# An antibody Fv against the V-type domain of chicken VSIG1

The starting design was an antibody Fv set against the strands and adjoining loops of the Ig-like V-type domain of chicken V-set and immunoglobulin domain-containing protein 1 (VSIG1). All structures and outcomes here were computed, not measured at the bench.

Target: VVVTVPEKTVNVKTGGNATLLCTYTSSQPLGNFFIQWSFYSAKESQLHTIYYYSEGQSYSYGEFKDRITAATSPGNASITISNMQPSDTGSYTCEVFSPQDDAGQSQKSVIVNVL

Starting design: VH: EVQLVQSGAEVKKPGSSVKVSCKASGGIFILAVFSWVRQAPGQGLEWMGVIYLVLDYANYAQKFQGRVTITADESTSTAYMELSSLRSEDTAVYYCARALTESIFDTALGYWGQGTLVTVSS VL: NFMLTQPHSVSESPGKTVTISCTRSSGDIGNYDVQWYQQRPGSAPTTVIYDDNKRPSGVPDRFSGSIDSSSNSASLTISGLKTEDEADYYCQSRANSFVIWVFGGGTKLTVL

Modelled complex:
């Protein structure tokens, strides 16, 4: 699975919405597959899962619960995060995995600055 | 903090099966990636397989294909490894280990169980 | 399918520096993250290096990892050797598939 993040930096104002664009392509029909978004805080030096999708179900976690709207169309793993705060500044990583197509660059990151 | 606690030592006869448990605490269990690694006496670490709970998908080293089954139970936060058709050369310490992060591409094992000695004797 | 080859044993005096090599038999080692594990006698392994050159919290900065693309190898370097560093050390990496993992054969470090 090949993941593409066309905007490597996103700048938003406090209280605004951030749209993190992520698309994926596969050389094979996907059976089981998994989309994950992770947050790496510049302050905490820790990676946290904020969103995943698997088997037609999606979940969001922690400080991002109820703040994430995800794209639903095939090949689209983009999310929109509402009500951005300065503590949300950091690196966000999109990962797409399928056992049927486990080659290629299946993760890409976006830097988000909340001003 | 992630902690892994394994079931106790076992003595088995050749031809039987063993099922080792690994109870996890900390982290988000369904997002965990678990690997099983064994070590025969005086020998090195040998990778047996990996399970991705969120995909309900396990993959095994070719050497163990057909004899090993790796499963998990989310309701008890417990991973399992079952090895069948035991032989004397299966005498080893069996470790469960969890990937350092919840990324499905993380192949670094960050958390290790204490190990379970399985002795196969005739 | 690939192998990770380590020297069987290495030794060095306290206070000195030792390097343990890990050579990949196929595929460019720079494309696949390398981990290093320490195992003291009677204990479970612990992680000392991940993602080629990163240390988990609590691992002293005298442990370092590096990659040499020209020899297709990774190295674990331990400076300021202490007697407590006497252990077995394993490198680990993956195949092109993320679901196939391989350990090196292990290196016994003796601190004389």
């Amino acid at each position: 699975v090949v993941v593409t993040v066309p905007e490597k930096t996103v700048n938003v104002k406090t209280g605004g919405n951030a749209t993190l664009l992520c698309t994926y392509t596969s050389s094979q029909p996907l059976g089981n597959f998994f989309i994950q978004w992770s947050f790496y805080s510049a302050k905490e030096s820790q990676l946290h899962t904020i969103y995943y999708y698997s088997e037609g179900q999606s979940y969001s976690y922690g400080e991002f619960k109820d703040r994430i709207t995800a794209a639903t169309s095939p090949g689209n793993a983009s999310i929109t995060i509402s009500n951005m705060q300065p503590s949300d500044t950091g690196s966000y990583t999109c990962e797409v995995f399928s056992p049927q197509d486990d080659a290629g660059q299946s993760q890409k990151s976006v830097i988000v600055n909340v001003l | 903090e992630v902690q892994l606690v394994q079931s106790g030592a076992e003595v088995k006869k050749p031809g039987s099966s063993v099922k080792v448990s690994c109870k996890a605490s900390g982290g988000i269990f369904i997002l965990a990636v678990f690997s099983w690694v064994r070590q025969a006496p005086g020998q090195g670490l040998e990778w047996m397989g990996v399970i991705y709970l969120v995909l309900d998908y396990a993959n095994y080293a070719q050497k163990f294909q057909g004899r090993v089954t790796i499963t998990a139970d989310e309701s008890t936060s417990t991973a399992y490894m079952e090895l069948s058709s035991l032989r004397s050369e299966d005498t080893a310490v069996y470790y469960c280990a969890r990937a350092l992060t919840e990324s499905i591409f993380d192949t670094a094992l960050g958390y290790w169980g204490q190990g379970t000695l399985v002795t196969v004797s005739s | 399918n690939f192998m990770l080859t380590q020297p069987h044993s290495v030794s060095e005096s306290p206070g000195k520096t030792v390097t343990i090599s890990c050579t990949r038999s196929s595929g460019d080692i720079g494309n696949y993250d390398v981990q290093w594990y320490q195992q003291r006698p009677g204990s479970a392994p612990t992680t000392v290096i991940y993602d080629d050159n990163k240390r988990p919290s609590g691992v002293p900065d005298r442990f370092s990892g590096s990659i040499d693309s020209s020899s297709n190898s990774a190295s674990l370097t331990i400076s300021g050797l202490k007697t407590e560093d006497e252990a077995d050390y394993y490198c680990q990496s993956r195949a092109n598939s993320f679901v196939i993992w391989v350990f090196g054969g292990g290196t016994k470090l003796t601190v004389l």

With residues numbered sequentially along each chain, CDR-H1 lay against target F34, T49, Y52 and Y61, while CDR-H2 covered a patch around target F34, F97 and P99. CDR-H3 shared those two phenylalanines and hydrogen-bonded to target Q36, T49 and E95. CDR-L3 reached a target loop at D102.

## 1. Heavy-chain E102→F

Heavy-chain E102 hydrogen-bonded to target T49 and, through its backbone, to Q36. The phenylalanine variant was predicted to lower affinity, so the starting design remained the reference. It could not be placed reliably, but a ring would presumably forfeit the carboxylate's bond to the threonine.

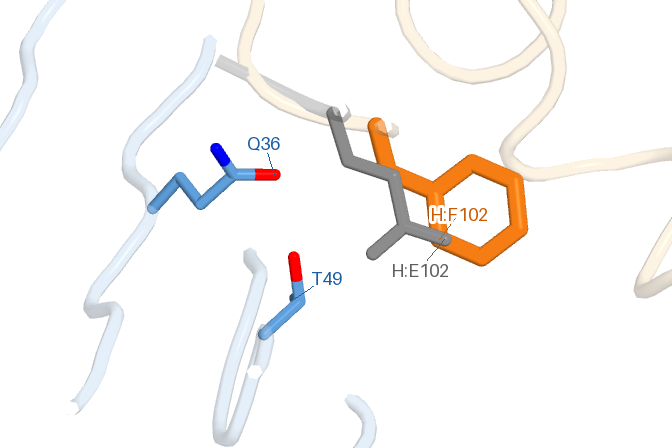
Heavy-chain E102→F, with the old side chain in gray, the new one in orange, and target Q36 and T49 in blue. The close-ups each come from a single predicted structure, whose polar contacts are dashed; a bond that most other predictions lack is treated as absent in the text.

## 2. Light-chain F98→Y

Light-chain F98 only grazed target F97 and D102. Tyrosine probably improved binding, by the prediction, and this variant became the reference. Y98 made a backbone hydrogen bond to target D102, so the added hydroxyl may have helped indirectly, by settling the loop.

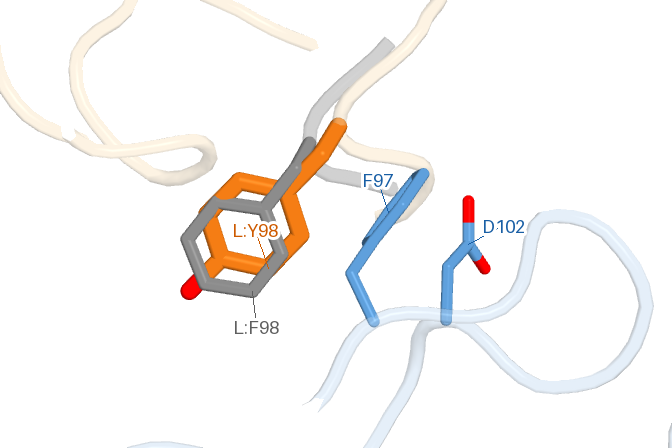
Light-chain F98→Y beside target F97 and D102.

## 3. Heavy-chain I30→F + light-chain Y98→E

Heavy-chain I30 rested on target Y52, and light-chain Y98 had its backbone bond to target D102. In predicted binding, the double mutant was far inferior to the reference and was dropped. No dependable pose emerged. Glutamate might have been repelled by the aspartate, or phenylalanine might have crowded the target tyrosine, but neither mutation was tested alone.

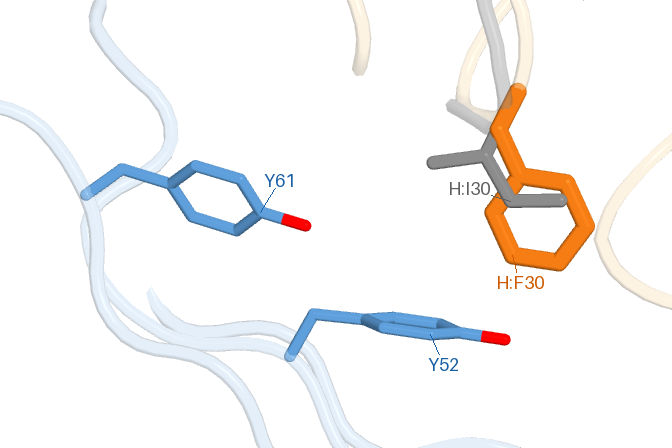
Heavy-chain I30→F beside target Y52 and Y61.

## 4. Heavy-chain F105→L

Heavy-chain F105 lay across target E95, F97, S106 and Q107. With leucine, the computed affinity rose, and the mutation was carried forward.

Leucine kept the same partners. Elsewhere, heavy-chain Y52 gained contact with target F97, heavy-chain T101 met target L47, and the backbone of heavy-chain I104 bonded to target Q36. The smaller side chain may have let CDR-H3 seat more closely.

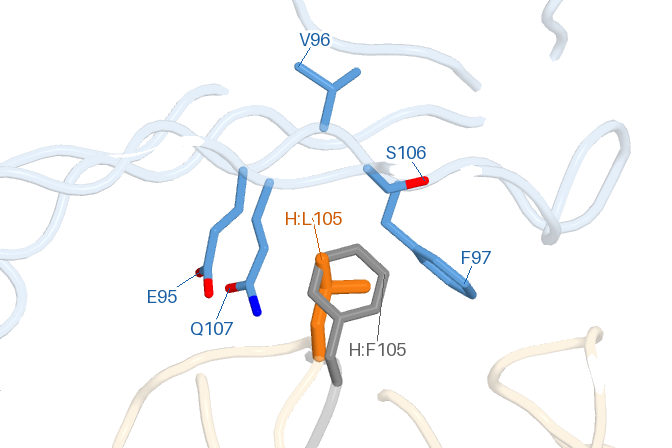
Heavy-chain F105→L among target E95, V96, F97, S106 and Q107.

## 5. Light-chain V99→T

Light-chain V99 leaned on target F97. Against the reference, the advantage in modelled binding went to the threonine variant, which replaced it.

Threonine has nearly valine's shape, and it kept that contact while touching and hydrogen-bonding to target D102, the likely source of the gain. Light-chain Y98 also reached target A103 and bonded to the S106 backbone, while heavy-chain Y57 met target F97.

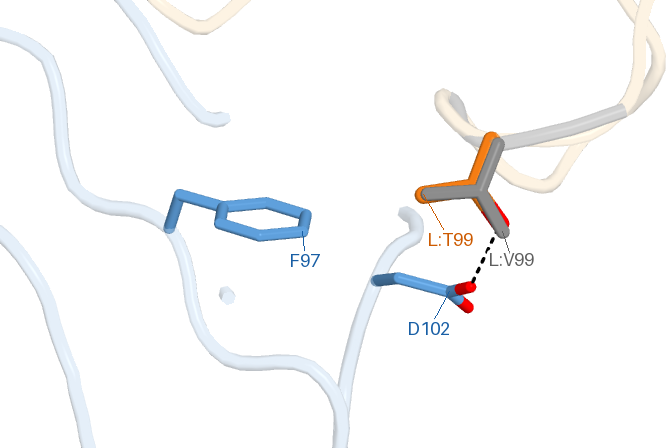
Light-chain V99→T beside target F97 and D102.

## 6. Heavy-chain L55→V + L105→H

Heavy-chain L55 touched target N32, F33, F34, F97 and P99, while heavy-chain L105 covered target E95, F97, S106 and Q107. With both mutations introduced, the predicted verdict for binding was improvement, and both were kept.

Valine retained only target F33, F97 and P99. Histidine preserved leucine's packing and added hydrogen bonds to target E95 and the V96 backbone. Heavy-chain Y57 left target F97, and light-chain Y98 left target S106. The new bonds looked favorable, but this variant alone could not apportion the credit.

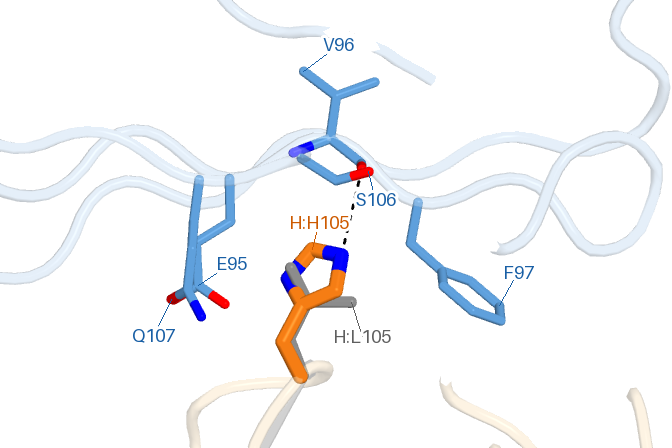
Heavy-chain L105→H among target E95, V96, F97, S106 and Q107.

## 7. Heavy-chain Y57→V + H105→L

Heavy-chain Y57 sat against target P99, and heavy-chain H105 bonded to target E95 and V96. The pair was computed to be affinity-lowering, and the reference stood.

Valine still touched target P99. Leucine gave up histidine's bonds and target Q107, though its backbone bonded to E95. Light-chain Y98 regained target S106, but CDR-H2 loosened: heavy-chain Y52 lost target F97, and heavy-chain V55 lost target F33 and P99. That loosening may explain the result, though either mutation could have contributed.

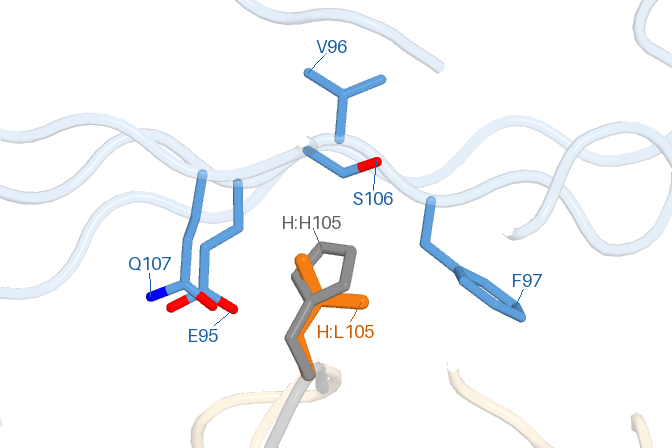
Heavy-chain H105→L among target E95, V96, F97, S106 and Q107.

## 8. Heavy-chain V55→L

Heavy-chain V55 contacted target F33, F97 and P99. Restoring leucine was expected to impair binding, so valine stayed. Leucine reached target N32 and F34 again, so lost contacts did not explain the outcome. The reversal did suggest that valine had contributed to the gain in variant 6.

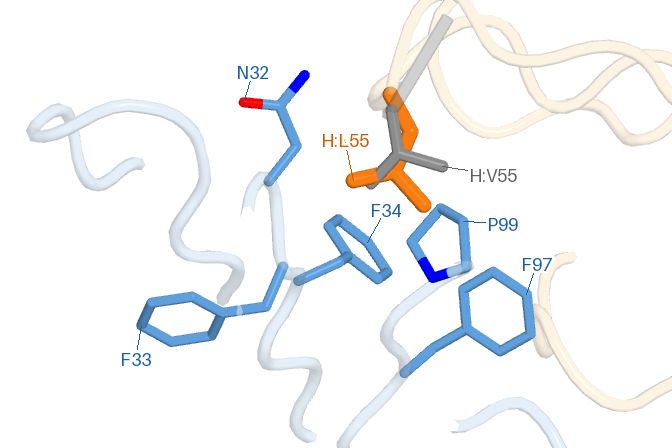
Heavy-chain V55→L among target N32, F33, F34, F97 and P99.

## 9. Heavy-chain I28→L

Heavy-chain I28 lay against target Y61. Leucine left the Fv on par with the reference in predicted binding and was not adopted. It met the same ring, which apparently accepted either branching pattern.

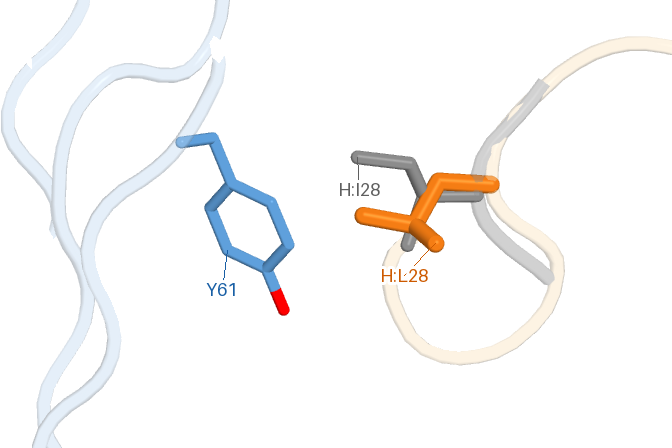
Heavy-chain I28→L beside target Y61.

## 10. Light-chain T99→Y

Light-chain T99 touched target F97 and hydrogen-bonded to D102. With tyrosine, the modelled affinity fell sharply, and threonine was retained.

The ring touched target F97, P99 and D102, and heavy-chain I30 gained target Y52. However, threonine's hydrogen bond disappeared, as did the backbone bond between light-chain Y98 and target D102. The extra bulk probably pushed the two loops out of register.

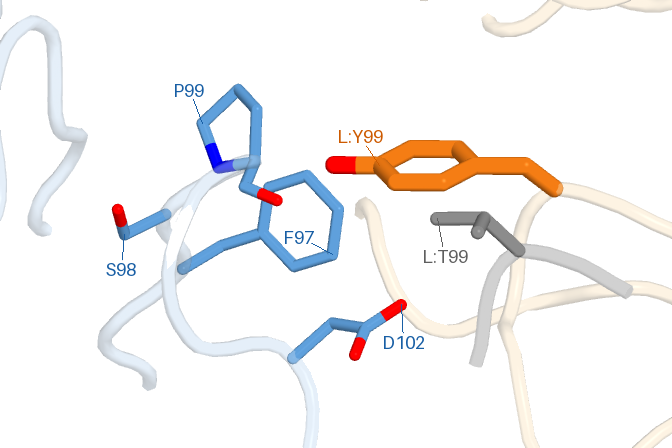
Light-chain T99→Y among target F97, S98, P99 and D102.

## 11. Heavy-chain H105→L + light-chain N96→E

Heavy-chain H105 bonded to target E95 and V96, whereas light-chain N96 merely brushed target D102 and A103. The comparison of predicted binding ended in a tie, leaving the reference unchanged.

Leucine kept the packing without the hydrogen bonds, glutamate stayed peripheral, and light-chain Y98 regained target S106. Unless the mutations offset each other, histidine's bonds offered little net benefit, perhaps because burying polar groups has its own cost.

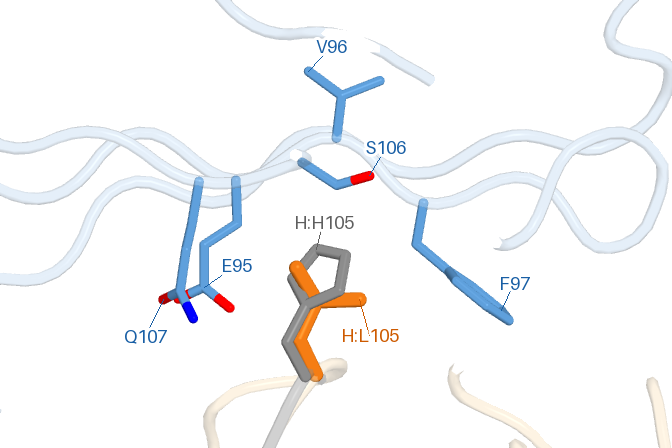
Heavy-chain H105→L beside target E95, V96, F97, S106 and Q107.

## 12. Light-chain S97→Y

Light-chain S97 hydrogen-bonded to target D102. With tyrosine introduced, the computed verdict for binding was severe impairment, and serine stayed. The ring lay against the aspartate without bonding to it, and a new backbone bond from heavy-chain I104 to target E95 evidently did not compensate. Tyrosine's hydroxyl probably sat too far out to replace serine's.

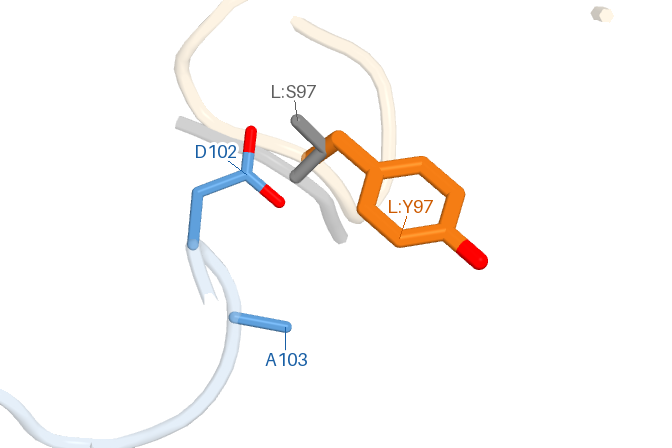
Light-chain S97→Y beside target D102 and A103.

## 13. Heavy-chain V54→Y

Heavy-chain V54 nestled against target F34 and Y52, with its backbone bonded to target S54. The variant was predicted to be strongly affinity-lowering and was set aside.

Tyrosine kept the backbone bond and target F34 but exchanged target Y52 for F97, while heavy-chain T101 lost target L47. The ring was probably too large for valine's niche and disturbed the seating of the heavy chain.

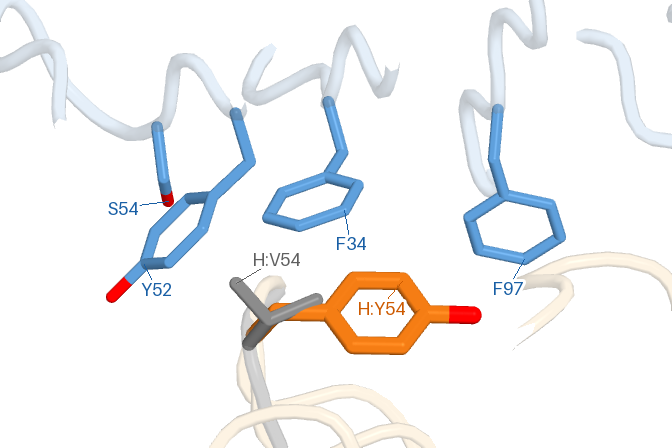
Heavy-chain V54→Y among target F34, Y52, S54 and F97.

## 14. Heavy-chain L53→P + H105→L

Heavy-chain L53 had no persistent contact with the target, while heavy-chain H105 bonded to target E95 and V96. As modelled, the pair probably improved binding, and it became the reference.

Proline also stayed off the target, and leucine kept the packing without histidine's bonds. Light-chain Y98 gained target S106, while heavy-chain L31, Y52 and V55 lost target F34, F97 and F33, respectively. These contacts did not explain the gain. Proline may have stiffened CDR-H2 in a useful shape, but it was never tested alone.

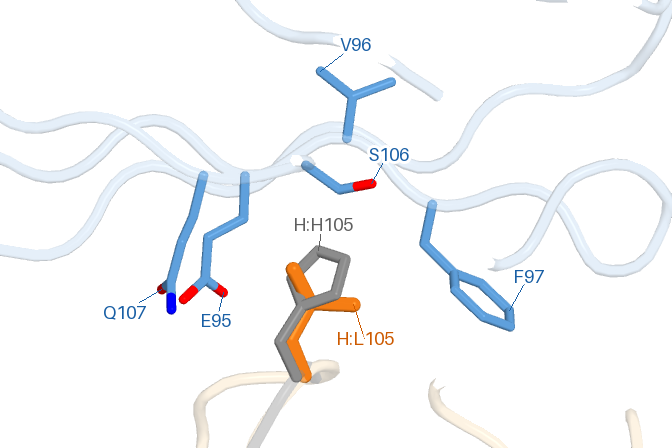
Heavy-chain H105→L against target E95, V96, F97, S106 and Q107.

## The best design and what the target wants

Variant 14 ranked best overall, with predicted binding far better than that of the starting design. It carried heavy-chain L53→P + L55→V + F105→L and light-chain F98→Y + V99→T.

Final design: VH: EVQLVQSGAEVKKPGSSVKVSCKASGGIFILAVFSWVRQAPGQGLEWMGVIYPVVDYANYAQKFQGRVTITADESTSTAYMELSSLRSEDTAVYYCARALTESILDTALGYWGQGTLVTVSS VL: NFMLTQPHSVSESPGKTVTISCTRSSGDIGNYDVQWYQQRPGSAPTTVIYDDNKRPSGVPDRFSGSIDSSSNSASLTISGLKTEDEADYYCQSRANSYTIWVFGGGTKLTVL

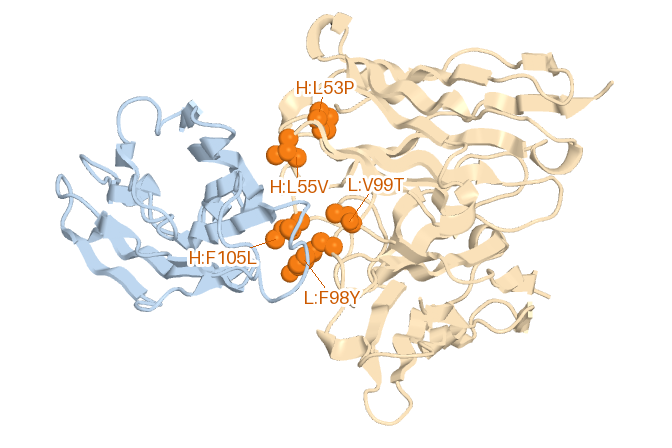
The final complex, with the target in pale blue, the Fv in pale orange and the side chains that differ from the start as orange spheres.

The predictions favored aliphatic side chains over the target's aromatic patch of F34, Y52 and F97, supplied by heavy-chain L31, V54, V55 and I104. In the heavy chain, valine was preferred to tyrosine at 54 and to leucine at 55. Position 105 did better with leucine than phenylalanine and also accommodated histidine, while position 28 accepted isoleucine or leucine. The best design also had heavy-chain P53 and kept heavy-chain Y57 on target P99, though neither contribution was isolated.

Around that patch, the predictions favored well-placed polar groups. Heavy-chain E102 bonded to target Q36 and T49, and heavy-chain S103 to target E95. Target D102 was held by the short hydroxyl side chains of light-chain S97 and T99 and the backbone of light-chain Y98. The mutations to avoid were aromatic replacements at heavy-chain 54 and 102 and light-chain 97 and 99, where compact packing or a hydrogen bond appeared to matter more than added surface.